# Mutating a minibinder against ribosomal protein uL1

The target was the large ribosomal subunit protein uL1 from an archaeon of the TACK group, possibly represented here by a single domain.

Target sequence: MKVSVELEALKVAIEEAKKLAKARRFKQSVDLIISYSDLSTKQPEAKINETIELPHVSPERKAKVCVIAEGDLAIKAKEAADAVIGKEELNKAQGDRKYARSLARNFNFFIAQVDLMPLIGRSLGPVLGPRGKMPTPLPGTADPIPLIRKLQNSVRVRIKDSPVVQCSIGSEDMPVDQLAENAKTLIESVEDRLKVPHHIGGVFVKLSMGPAVPVKIEKRRKAA

The site spanned a set of strands, their neighboring loops and a helical region rich in arginine and lysine. Facing it was an 85-residue minibinder, which approached with several strands and a helix.

Starting binder: GLYTVKALLNVRFYLQETGKETDVENIDFGEPLEAESEEEAIELRKKEMKKEFERIKAEAEDDGYNAYNSVVKLTQNGKVIFAKL

All structures and effects described here came from a structural model and, however plausible, remain untested predictions. Each mutant was built on the current lead, initially the starting binder, and compared with it.

## D63E

D63E left predicted affinity essentially unchanged. Asp63, on the binder's helix, lay against target Lys98 and formed salt bridges with Arg101 and Arg105. Glutamate kept all of these, suggesting that this basic patch could accommodate either length of acid. The starting binder remained the lead.

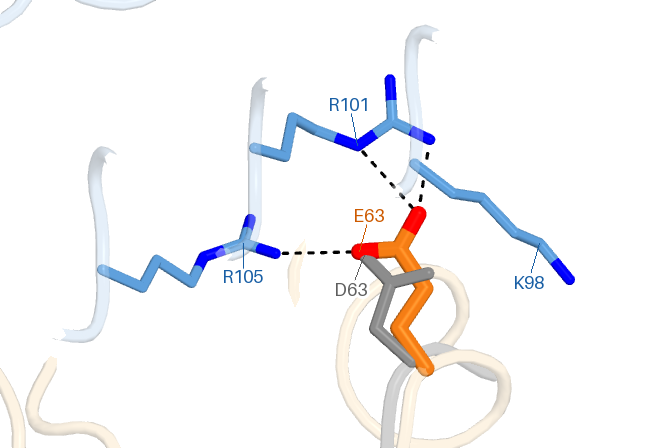
D63E beside target Lys98, Arg101 and Arg105, with the old side chain gray, the new one orange and target residues blue. These views use one predicted model apiece and draw its polar contacts as dashes; the text follows the consensus of the predictions, so the two can differ.

## T75V

The T75V mutant performed on a par with the current lead in silico. Binder Thr75, on strand 5, only grazed target Pro163 and Val164. Replacing its hydroxyl with a methyl let it rest on Pro163, a sensible nonpolar pairing but apparently too small a gain to matter. It was not kept.

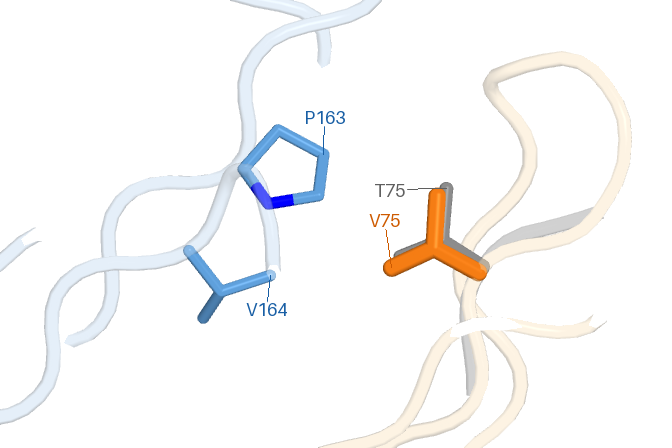
T75V with target Pro163 and Val164.

## K84Y

K84Y was expected to enhance affinity, and it became the current lead. Lys84, in the binder's C-terminal loop, had made no lasting contact with the target. Tyrosine lay against target Met209 and hydrogen-bonded to the backbone of Met209 and Gly210. A ring carrying a hydroxyl probably suited this loop because it could cover a greasy side chain while also reaching exposed peptide groups.

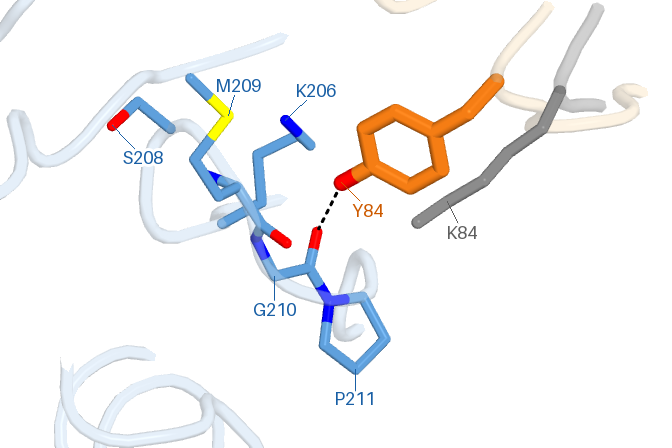
K84Y with target Lys206, Ser208, Met209, Gly210 and Pro211.

## N10S

With N10S, the binder underperformed in silico, so Asn10 stayed. On strand 2, the asparagine had rested against target Gln166. Serine made a hydrogen bond to that residue instead, but binder Asn26 lost its bond to the Gln166 backbone, and Val72 and Leu74 left target Ile33 and Val164. The new bond seemingly did not repay the looser fit around it.

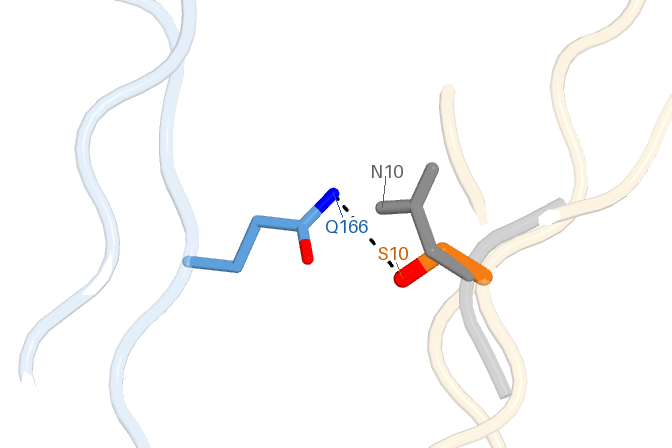
N10S with target Gln166.

## E25A

E25A was expected to reduce affinity sharply and was discarded. Glu25, on binder strand 3, had lain along target Arg131 and formed a salt bridge with it. Alanine offered neither the reach nor the charge. The whole binder shifted, losing contacts as far off as target Phe204 and Met209, which suggested that this ion pair helped fix its orientation.

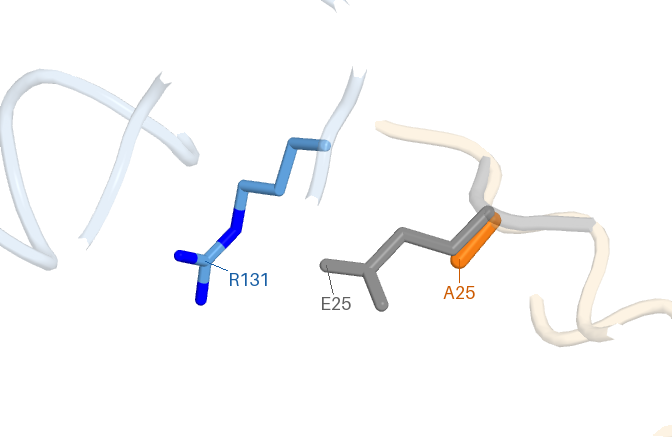
E25A with target Arg131.

## E59L

The current lead outperformed the E59L mutant in silico and was retained. Glu59, on the binder's helix, had paired with target Arg101 and Arg105. Leucine still touched Arg101 but could not balance either charge. Although binder Asp23 picked up Arg105, Asp63 let go of it, and Glu25 lost its salt bridge to target Arg131. Nonpolar contact alone looked a poor substitute for an acid here.

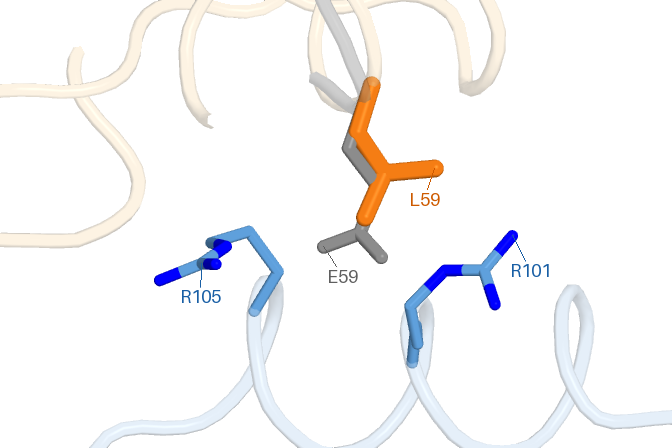
E59L with target Arg101 and Arg105.

## F82I

Predicted affinity fell with F82I, which was not adopted. Phe82, on binder strand 6, had covered a hydrophobic patch made of target Ile33, Phe204 and Ala212. Isoleucine held none of these contacts, and nearby binder Val80 also came off Phe204. Being shorter and branched at the beta carbon, it probably could not reach the patch.

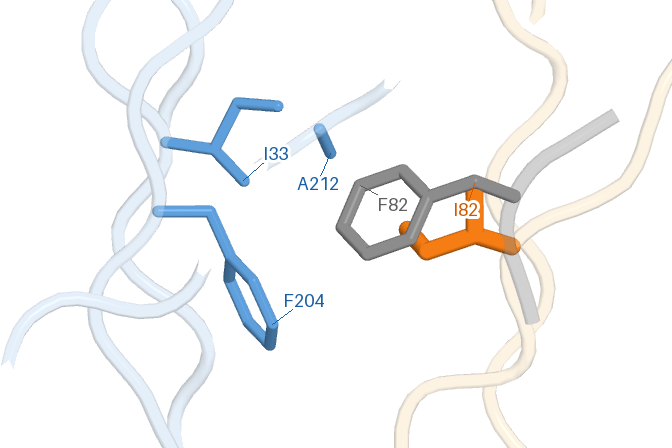
F82I with target Ile33, Phe204 and Ala212.

## K20W

The K20W mutant underperformed in silico and was dropped. Lys20, in a binder loop, sat near target Lys64, so replacing it removed a potential repulsion. Tryptophan, however, found no stable partner, and binder Leu74 lost touch with target Val164. The local contacts did not really explain the decline.

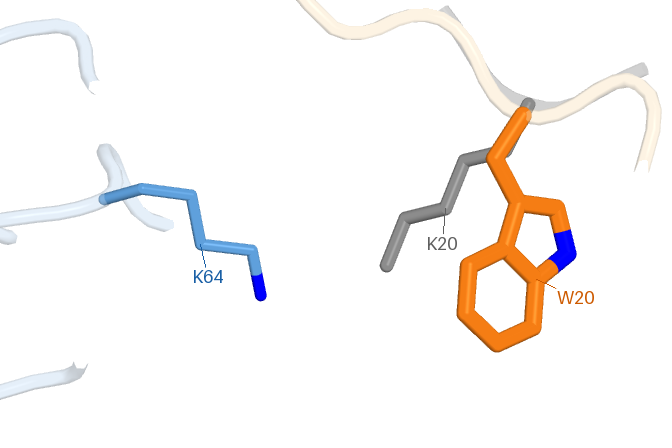
K20W with target Lys64.

## F82Q

F82Q was expected to reduce affinity, so the lead kept its phenylalanine. Glutamine made no lasting contact with target Ile33, Phe204 or Ala212, and binder Tyr84 lost its bond to the target's Met209 backbone. A polar amide was presumably ill suited to this greasy surface, which isoleucine had also left uncovered.

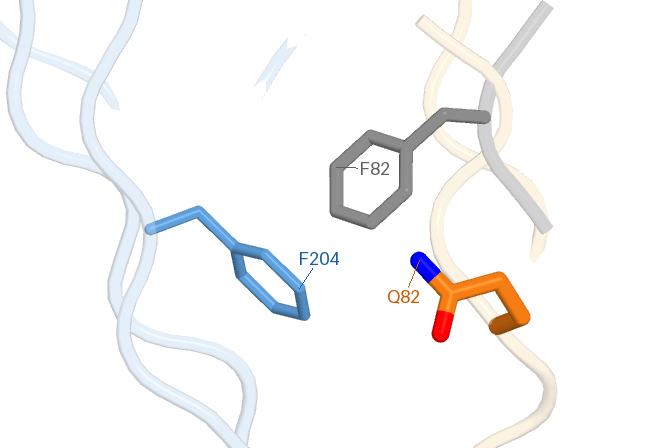
F82Q with target Phe204, the old binder laid onto the new pose.

## L74Y

Introducing L74Y made the binder underperform in silico, and it went no further. Leu74, on strand 5, had rested on target Val164, whereas tyrosine settled against nothing. Binder Val72 and Val80 also left target Ile33 and Phe204. The ring may have been too bulky for this position, disturbing the packing nearby.

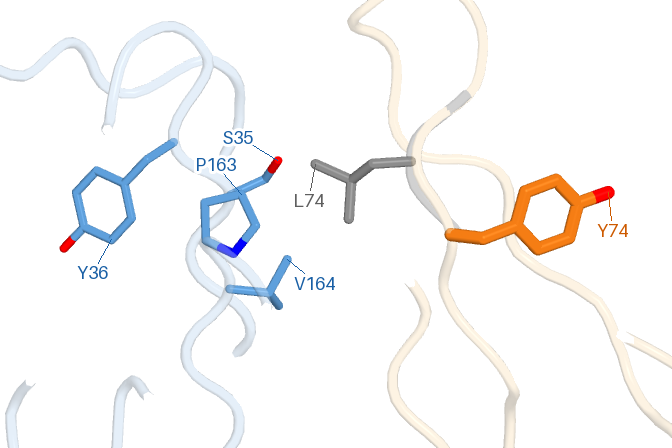
L74Y with target Ser35, Tyr36, Pro163 and Val164.

## K73M

The K73M mutant outperformed the current lead in silico and replaced it, carrying K84Y along. Lys73, on binder strand 5, had touched target Ile33, Val164 and Gln166 in the starting model, but had no persistent contact once K84Y was present. Methionine had none either, so direct contacts did not explain the gain. Elsewhere, binder Asp28 gained a salt bridge to target Arg158, while Lys6 and Val72 gave up some contacts. Removing a positive charge may have helped against so basic a target.

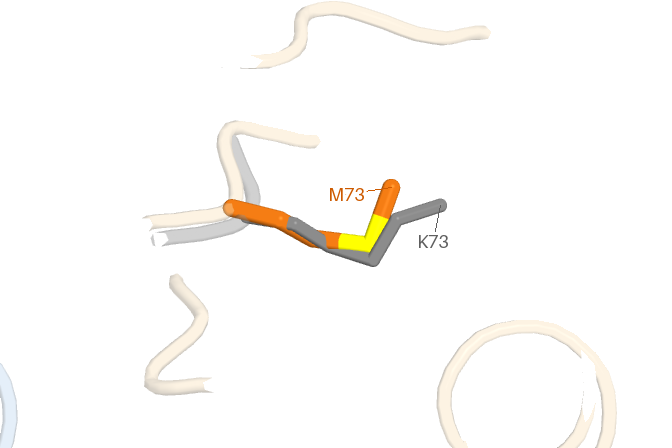
K73M, with no target residue close enough to be drawn.

## L74I

L74I made no appreciable difference to predicted affinity and was not carried forward. In the new lead, binder Leu74 lay against target Pro163. Isoleucine kept that contact and added Ser35, although binder Lys6 and Asn26 lost hydrogen bonds to the target backbone. Taken with the tyrosine result, this suggested a preference for a medium-sized aliphatic side chain.

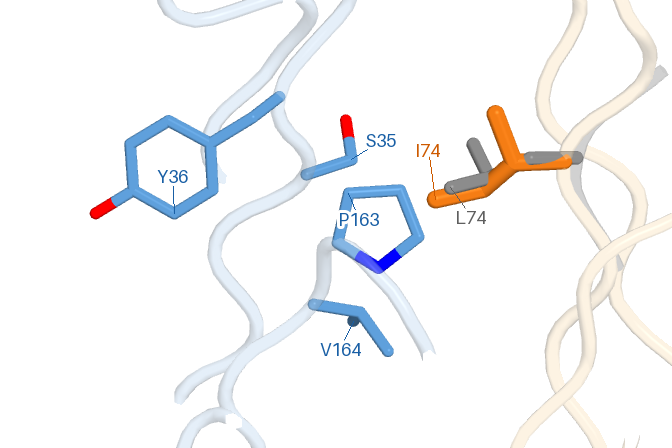
L74I with target Ser35, Tyr36, Pro163 and Val164.

## K6Y

In silico, K6Y merely matched the current lead, which stayed in place. Lys6, on binder strand 2, hydrogen-bonded to the backbone of target Asp161 and lay across Ser162 and Pro163. Tyrosine preserved the packing without the bond, so covering this loop may have mattered more than bonding to it.

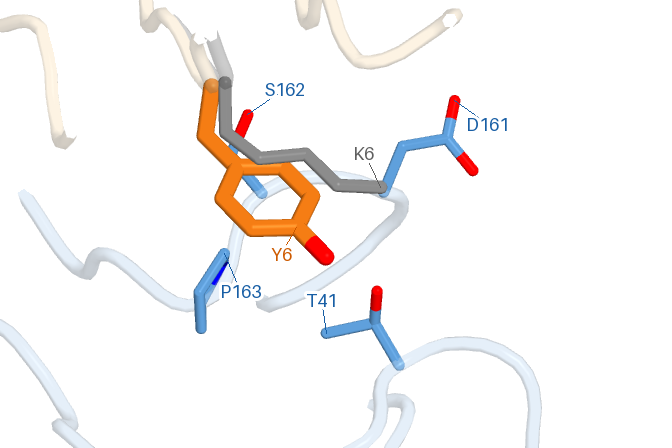
K6Y with target Thr41, Asp161, Ser162 and Pro163.

## F82L

Affinity was expected to hold steady with F82L, and the lead kept Phe82. Leucine retained the contacts with target Phe204 and Ala212, and although it missed Ile33, binder Val72 took that up. Leucine is nonpolar, unlike glutamine, and branches farther out than isoleucine. The position therefore seemed to need hydrophobic bulk with the right reach, though not necessarily a ring.

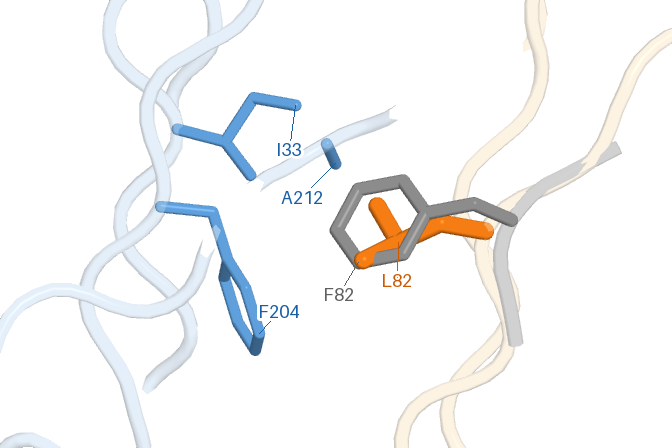
F82L with target Ile33, Phe204 and Ala212.

## D62S

The D62S mutant was about level with the current lead in silico and was set aside. Asp62, on the binder's helix, had formed a salt bridge with target Lys98 at the start, but by now engaged it only through a backbone hydrogen bond. Serine hardly reached Lys98, implying that this contact contributed little.

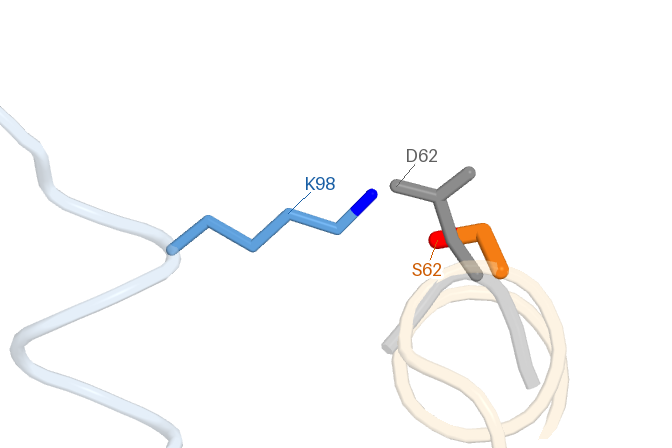
D62S with target Lys98.

## N26H

No clear change in affinity was predicted for N26H, so Asn26 remained. On binder strand 3, it hydrogen-bonded through its own backbone to target Arg158 and also bonded to the Gln166 backbone. Histidine traded these for packing against Arg158, while binder Asn10 gained a hydrogen bond to target Gln166. The changes appeared to cancel.

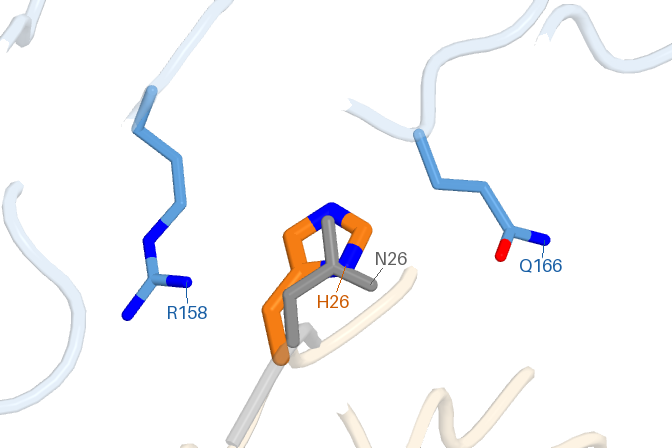
N26H with target Arg158 and Gln166.

## T22V

T22V neither outperformed nor underperformed the current lead in silico, and it was not kept. Thr22, on binder strand 3, used its backbone to hydrogen-bond to target Asn108, and valine did the same. Target Arg105 exchanged binder Glu59 and Asp63 for Asp23, so it still had an acidic partner. The threonine hydroxyl seemed dispensable.

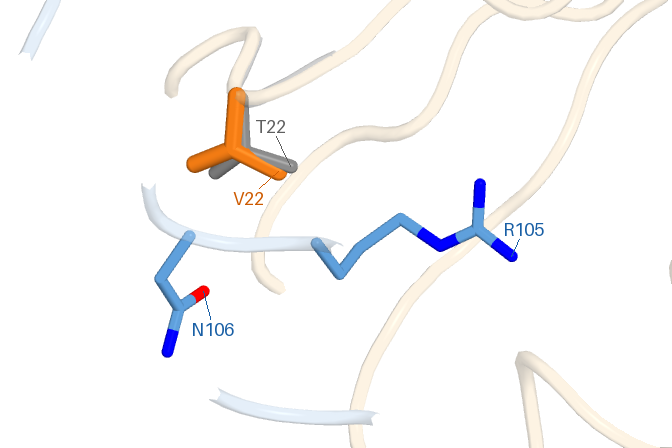
T22V with target Arg105 and Asn106.

## The final design and what uL1 wants

The best design combined K84Y and K73M. It outperformed the starting binder by a wide margin in silico, and its interface was modelled with confidence.

Final binder: GLYTVKALLNVRFYLQETGKETDVENIDFGEPLEAESEEEAIELRKKEMKKEFERIKAEAEDDGYNAYNSVVMLTQNGKVIFAYL

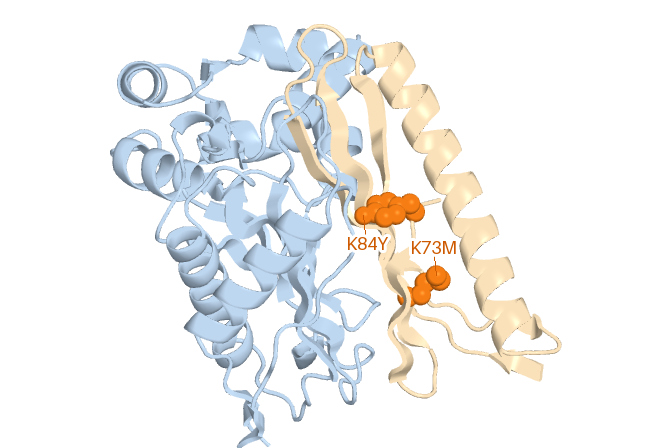
The final complex, with the target pale blue, the binder pale orange and side chains that differ from the start as orange spheres.

The predictions favored acids opposite the target's arginines, above all binder Glu25 against Arg131. Binder Glu59 and Asp63 served target Arg101 and Arg105, with glutamate equally acceptable at 63.

On the target's strands, the models favored phenylalanine or leucine at binder position 82 over the patch around Phe204, and leucine or isoleucine at 74 near Pro163 and Val164. Tyrosine at binder position 84 suited the target's Met209 loop, asparagine was preferred to serine at 10, and methionine to lysine at 73, though the reason there remained uncertain. Binder positions 6, 22, 26, 62 and 75 tolerated the substitutions tried.

The predictions argued against removing the acids at binder positions 25 and 59, placing a polar or beta-branched residue at 82, or adding large aromatics that find no partner, as at 20 and 74.